# Substitutions in a minibinder against a bacterial acetyltransferase

The target is a protein from Gammaproteobacteria annotated as a histone acetyltransferase, possibly a single domain of it. The binder has 76 residues. Every structure and effect below is computed, and none has been confirmed by experiment.

Target sequence: MKIDLILSPSDKEISDIYNGLSAFNEPYFPDLDETSLGYFYRNEDGGVLGGAVGKLIFTAFHLNYFWLPESLRGLGYGTHVLKLMEQEAIKRGAINMFLDTYTFQAPEFYESAGYQEVGRFTDYPKAGIDKIFYQKHL

Starting binder sequence: SKKFKTPAEAYDYIVKVQKKTPGIVPESIMESNMEFLIDQFVEQGIKIDKEEMRKKLKEVIKELMKEVKEEKKANQ

This is the structural model for those sequences.
Amino acid sequence: MKIDLILSPSDKEISDIYNGLSAFNEPYFPDLDETSLGYFYRNEDGGVLGGAVGKLIFTAFHLNYFWLPESLRGLGYGTHVLKLMEQEAIKRGAINMFLDTYTFQAPEFYESAGYQEVGRFTDYPKAGIDKIFYQKHL
Amino acid sequence: SKKFKTPAEAYDYIVKVQKKTPGIVPESIMESNMEFLIDQFVEQGIKIDKEEMRKKLKEVIKELMKEVKEEKKANQ
């Protein structure tokens, strides 16, 4: 039996660990139910100007990415998309919304939208920046 | 979110918002945002005639988009 340090592990080495964890978790999440959702603002050519992407897992909706160009911020576009995503999540059985954001992004936007900080990593990924975890009960 | 008291204040705010994005987003997206903002003000309790305000604000959008097209022509 040998324990070695591997820098930049292979995809297979990583997936072997993930598969072990996945197998352990499986009895706790029988019939795993996941749905990816997205709302997008598009230009005339169909290109994405901005929007939101998230995943519903059982009754938990996680907002993975939310972004608008600076020219659209503070004008209602963000709040509209966020509310549309929340409404769709509720329709699909979500009881909670979750997200995380860095302190240099717009945590006040989420707080004004009724999200509450439930935790943070301090000095992450570097000193002077925190990652804040938010939750909103739907 | 700001708390406005009158339909005139709500109108003025939405016009200010509309002036920020001509030529950046399509007209249809400006109209969608307008509808959302009207609904938000109604939900906040402002007594807005939604059809009247929608009509007025759509005219503002049309004038803004016309100005964008005229500025593009003048700059060619």
């Amino acid at each position: 039996m040998k324990i070695d340090l591997i820098l930049s592990p292979s995809d297979k080495e990583i997936s072997d660990i993930y598969n072990g964890l996945s197998a352990f978790n499986e009895p706790y999440f029988p019939d795993l139910d996941e749905t990816s959702l997205g709302y997008f603002y598009r230009n005339e050519d169909g290109g994405v100007l901005g929007g939101a992407v998230g995943k519903l897992i059982f009754t938990a909706f996680h907002l993975n990415y939310f972004w608008l160009p600076e020219s659209l911020r503070g004008l209602g576009y963000g709040t509209h998309v966020l509310k549309l995503m929340e409404q769709e999540a509720i329709k699909r059985g979500a009881i909670n919304m979750f997200l995380d954001t860095y302190t240099f992004q717009a945590p006040e936007f989420y707080e004004s939208a009724g999200y509450q900080e439930v935790g943070r990593f301090t000095d992450y990924p570097k000193a002077g920046i925190d990652k804040i975890f938010y939750q909103k009960h739907l | 979110s700001k708390k406005f008291k009158t339909p005139a204040e709500a109108y003025d705010y939405i016009v200010k918002v509309q002036k920020k994005t001509p030529g950046i987003v399509p007209e249809s997206i400006m109209e969608s945002n307008m509808e959302f903002l009207i609904d938000q003000f109604v939900e906040q309790g402002i007594k807005i005639d939604k059809e009247e305000m929608r009509k007025k604000l759509k005219e503002v959008i049309k004038e803004l988009m016309k100005e964008v097209k005229e500025e593009k022509k003048a700059n060619q």

The target site spans strand residues Y41, R42 and L49, loop residues N43, E44, G74, L75 and G76, and helical residues S71, L72, Y77, T79, H80 and K83. The binder meets it with helix 1, helix 2 and the loop between them. Each trial is compared with the template, the best design so far. All substitutions are in the binder.

## Trial 1: V17Y

The predicted consequence of V17Y for complex formation is a large loss. In the template, V17 in helix 1 packs against target L75, while the variant has no reliable docking position. Tyrosine may be too bulky for this close meeting of aliphatic side chains. The starting design remains the template.

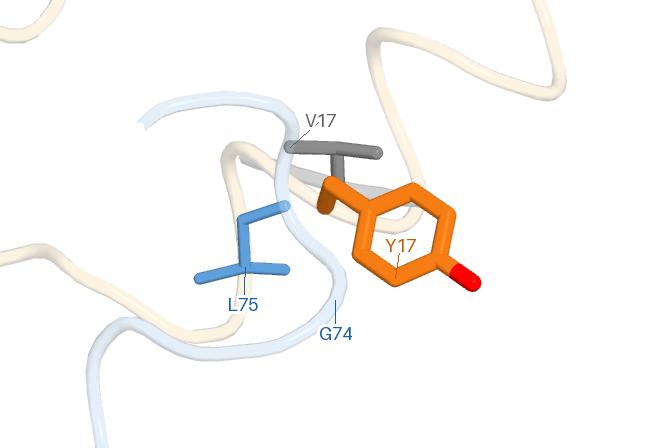
V17Y beside target G74 and L75, with the old side chain gray, the new one orange and target residues blue. Dashes in these pictures mark polar contacts in a single prediction; only those that persist from model to model count as bonds in the text.

## Trial 2: F36T and L37Y

The verdict on F36T with L37Y is a severely impaired binder, as modelled. In helix 2, F36 lies against target T79, H80 and K83, and L37 only grazes target L75 and G76. The model cannot place the variant with confidence. Lost ring surface or added bulk could be responsible, and neither substitution is kept.

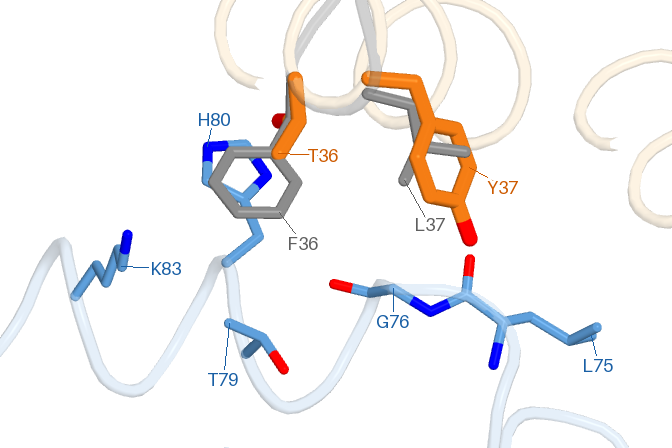
F36T and L37Y laid onto the template's pose, near target L75, G76, T79, H80 and K83.

## Trial 3: I29L and F36L

Relative to the template, I29L with F36L is predicted to bind far worse. Binder I29, in helix 2, packs against target Y41 and Y77, and F36 covers the target helix. Both positions stay hydrophobic, yet no dependable complex emerges. Shape may matter at either one, and the pair is dropped.

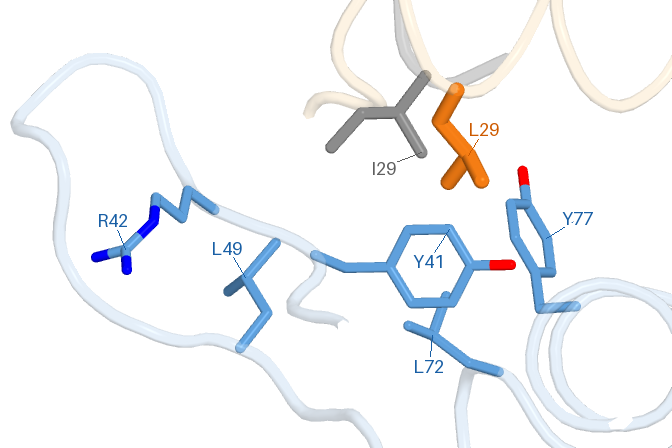
I29L laid onto the template's pose, among target Y41, R42, L49, L72 and Y77.

## Trial 4: P26Y and Q40E

Consider P26Y with Q40E, which sharply worsens predicted binding. The binder's loop residue P26 rests on target N43 and E44, and Q40 in helix 2 hydrogen-bonds to target K83. Glutamate could in principle pair with that lysine, but the variant's placement is too uncertain to tell. The effects cannot be separated, and both substitutions are discarded.

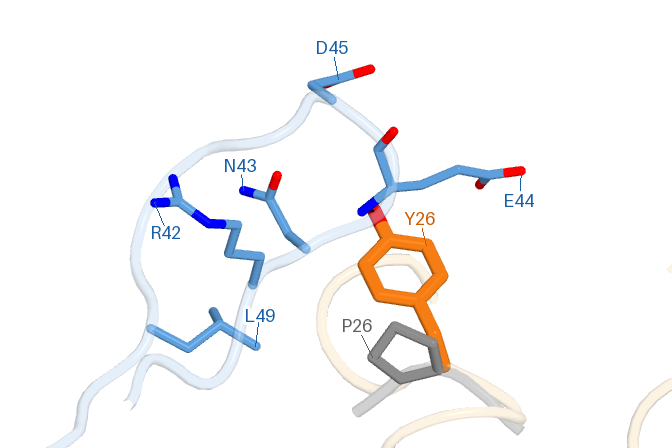
P26Y beside target R42, N43, E44, D45 and L49.

## Trial 5: T21E

For T21E, the computed result is a large loss in complex formation. T21 in helix 1 packs against target Y77, and the glutamate variant finds no convincing orientation. A longer, charged side chain probably fits poorly beside this ring and the nearby target leucines. Threonine stays.

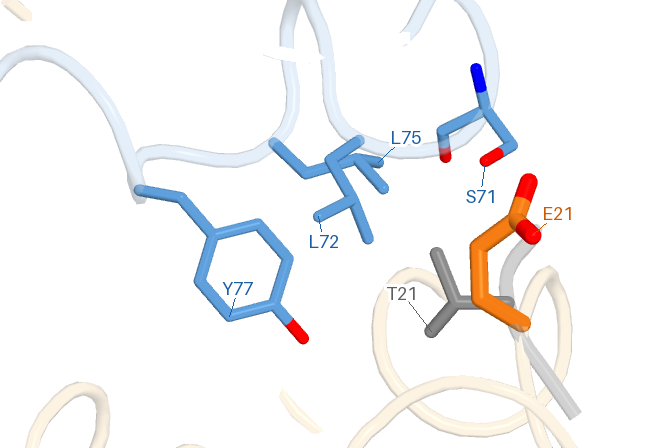
T21E near target S71, L72, L75 and Y77.

## Trial 6: F36S

The F36S variant is judged a much weaker binder in the prediction. Serine removes the ring that covers target T79, H80 and K83, and the complex is no longer confidently modelled. This isolates position 36 and suggests that its broad nonpolar surface is important, which could also account for trials 2 and 3. F36 is retained.

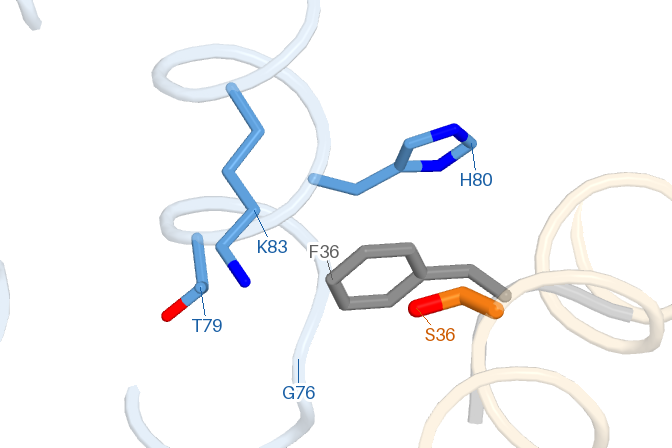
F36S laid onto the template's pose, facing target G76, T79, H80 and K83.

## Trial 7: P26G

Against the template, P26G is expected to bind worse. Glycine lacks the ring that sits on target N43 and E44, and the variant's docking is uncertain. Proline also restricts the backbone, so a looser loop may add to the cost. The template is unchanged.

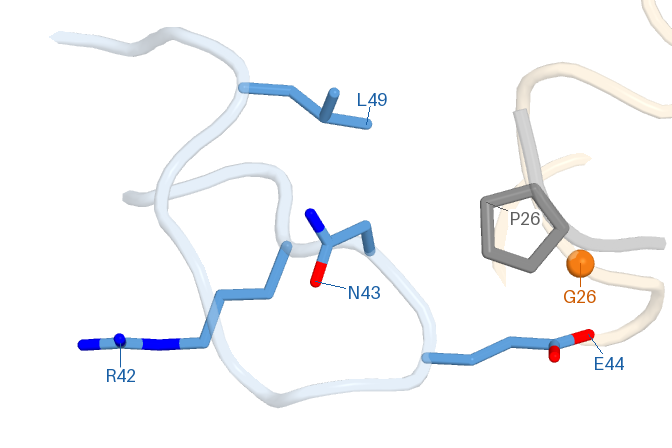
P26G near target R42, N43, E44 and L49.

## Trial 8: N33W and F36Q

N33W with F36Q greatly weakens modelled binding. N33 in helix 2 hydrogen-bonds to the backbone of target L75 and Y77 and packs against Y77. The variant yields no trustworthy complex. Tryptophan may crowd that backbone, but losing F36 could be enough by itself. Neither substitution is carried forward.

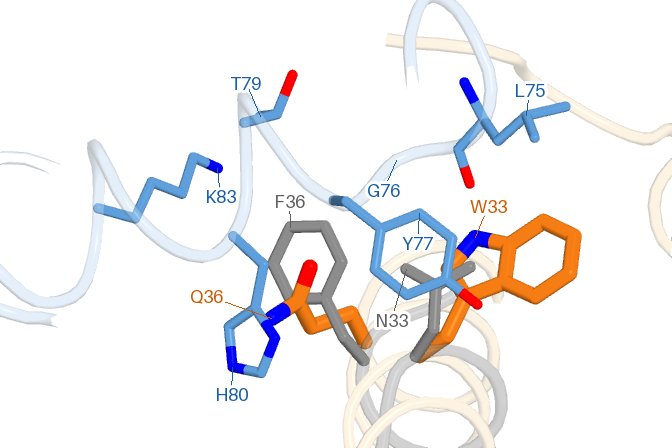
N33W and F36Q laid onto the template's pose, near target L75, G76, Y77, T79, H80 and K83.

## Trial 9: S32A and N33H

The predicted consequence of S32A with N33H is a gain in complex formation. Position 32 in helix 2 just brushes target H80 before and after. H33 keeps the hydrogen bond to the target's L75 backbone and the packing on Y77, but gives up the bond to the Y77 backbone. It adds packing on target G76 and H80 and a hydrogen bond to H80. Elsewhere, binder I29 loses contact with target Y77, and binder Q40 loses its bond to target K83.

A compact ring that both packs and hydrogen-bonds plausibly suits this spot, although alanine's preference for helices may also contribute. Neither substitution is isolated, and both enter the template.

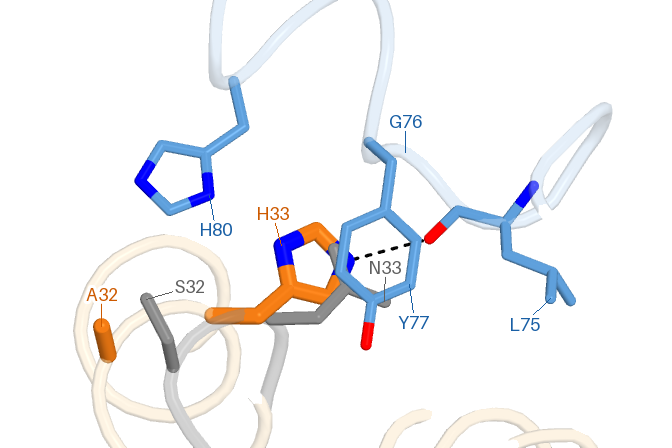
N33H and S32A beside target L75, G76, Y77 and H80.

## Trial 10: K72R

The modelled verdict on K72R is a badly impaired binder. K72 in binder helix 3 has no lasting contact with the target, and arginine preserves its charge, yet the variant cannot be docked reliably. The contacts do not explain this result. The template stays as it is.

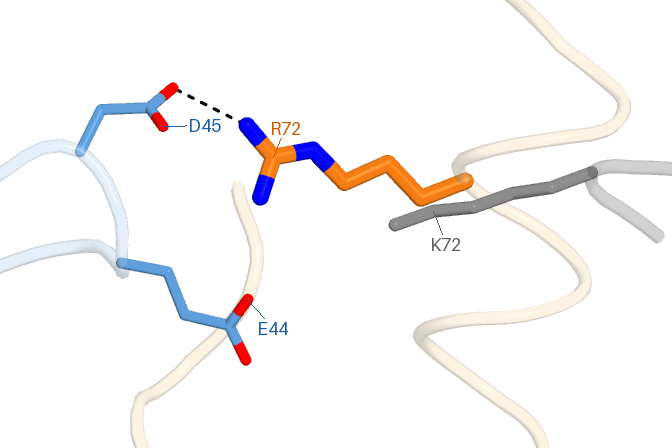
K72R near target E44 and D45.

## Trial 11: V17I and I29T

Relative to the template, V17I with I29T is predicted to bind much worse. Isoleucine enlarges the side chain against target L75, while threonine shrinks the one against target Y41 and makes it more polar. No confident arrangement results, so the cause cannot be assigned to either position. The pair is set aside.

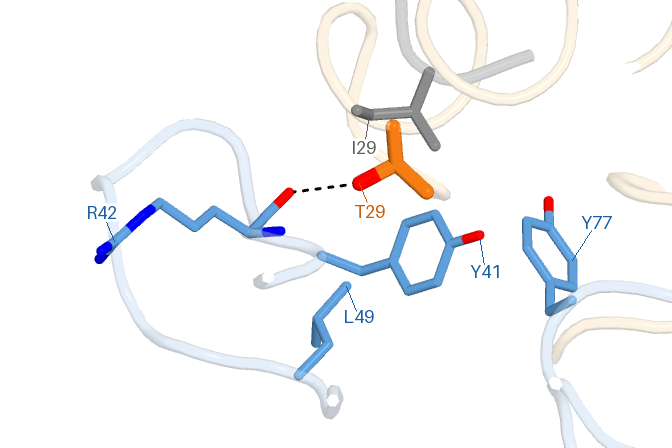
I29T near target Y41, R42, L49 and Y77.

## Trial 12: P22A and K72R

Consider P22A with K72R, which improves predicted binding. Position 22, in the binder's loop, makes no persistent target contact as either residue. R72 now forms a salt bridge with target E44, and binder T21 gains a hydrogen bond to target Y77.

K72R alone fared very poorly on this same template, so the benefit depends on P22A being present. Removing the proline may let the binder settle so that both bonds form, though P22A alone is untested. Both substitutions join the template.

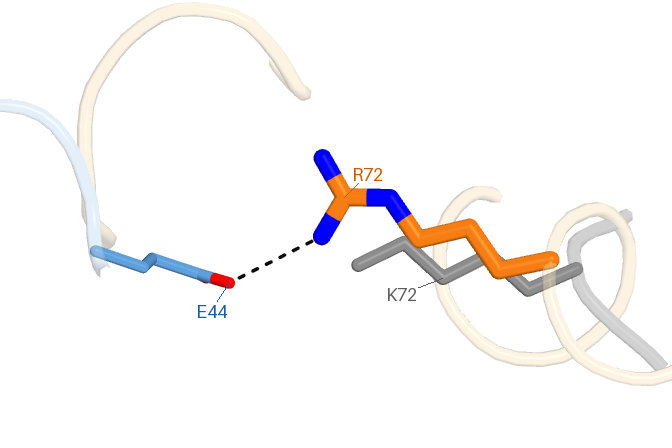
K72R beside target E44.

## Trial 13: I29P and A32Q

For I29P with A32Q, the computed effect on complex formation is a loss. P29 no longer holds the contact with target Y41, and Q32 skims target H80 much as alanine does. The binder's loop residue V25 also loses its packing against target L72. Proline may distort helix 2 and the preceding loop, but a share for glutamine cannot be excluded. Neither is adopted.

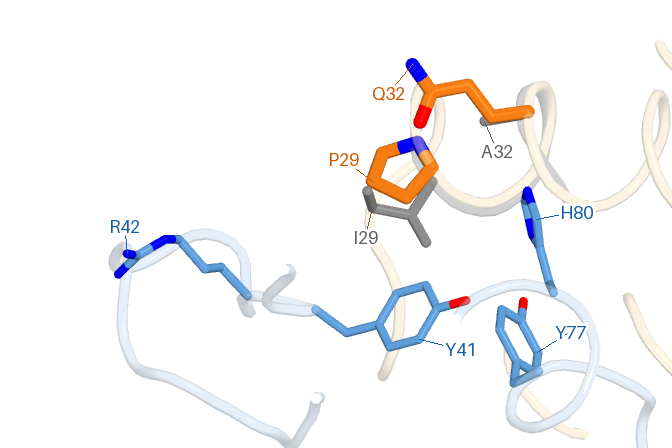
I29P and A32Q near target Y41, R42, Y77 and H80.

## Trial 14: I29T

The I29T variant is judged an improved binder in the prediction. Threonine packs against target Y41 as isoleucine does, while binder P26 loses a contact with target R42. These contacts do not account for the gain. One possibility is that a smaller, partly polar side chain with the same branching suits this spot.

The result casts suspicion on V17I in trial 11, although the template has since changed. I29T is carried forward.

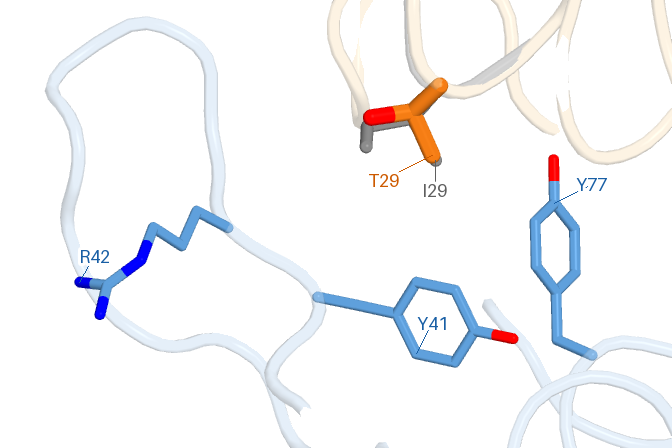
I29T beside target Y41, R42 and Y77.

## Trial 15: H33Y and F36Q

Compared with the template, H33Y with F36Q is expected to bind far worse. The pair replaces the histidine bonded to target H80 and the L75 backbone, along with the ring covering target T79, H80 and K83. The variant has no dependable binding position. As in trial 8, F36Q prevents a separate judgment on a larger ring at 33. Both are rejected.

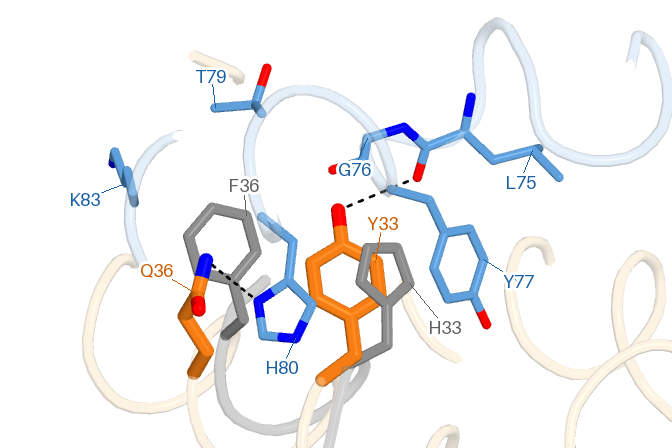
H33Y and F36Q near target L75, G76, Y77, T79, H80 and K83.

## Trial 16: I24H and A32T

I24H with A32T strongly worsens modelled binding. The binder's loop residue I24 lightly touches target R42, N43, E44, L49, S71 and L72, whereas H24 grazes only L49. T32 keeps the faint contact with target H80, and the salt bridge from binder R72 to target E44 disappears. Histidine may unsettle the loop, or threonine may weaken helix 2. Neither is kept.

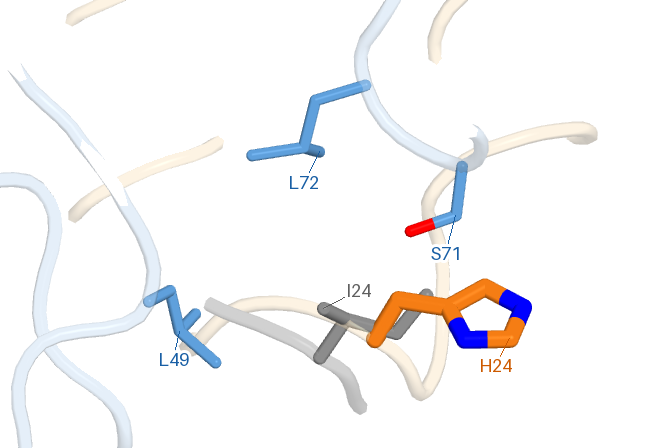
I24H near target L49, S71 and L72.

## The final design

The best design is the one from trial 14, carrying P22A, I29T, S32A, N33H and K72R. It is predicted to bind far better than the starting design, with a confidently modelled interface.

Final binder sequence: SKKFKTPAEAYDYIVKVQKKTAGIVPESTMEAHMEFLIDQFVEQGIKIDKEEMRKKLKEVIKELMKEVKEERKANQ

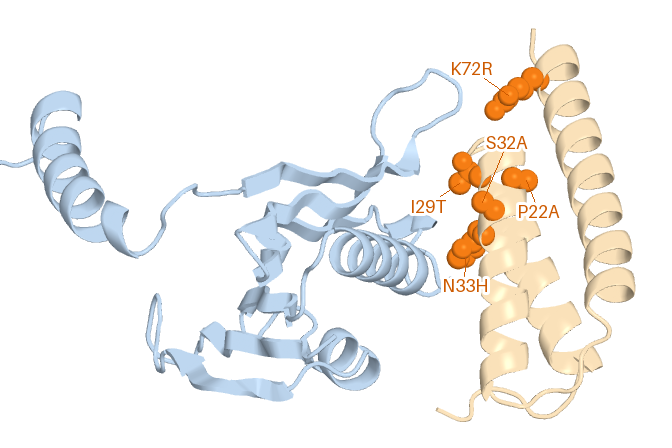
The final complex, with the target pale blue, the binder pale orange and side chains that differ from the start as orange spheres.

## What this target wants from a binder

In helix 1, the predictions favor compact valine at 17, which packs against target L75 alongside binder K20. They favor threonine at 21 to pack against and hydrogen-bond to target Y77. In the binder's loop, V25 supplies nonpolar contact with target L72, and rigid P26 rests on target N43 and E44.

In helix 2, they favor threonine at 29 against target Y41 and histidine at 33, accompanied by A32, to bond with target H80 and the L75 backbone. Phenylalanine at 36 covers target T79, H80 and K83, and every variant replacing it fares far worse. In helix 3, arginine at 72 pairs with target E44, but is favored only together with A22.

The clearest things to avoid, on these predictions, are tyrosine at 17, glutamate at 21, glycine at 26 and serine at 36. Proline at 29, histidine at 24 and larger rings at 33 are also suspect, though each appears only alongside another substitution.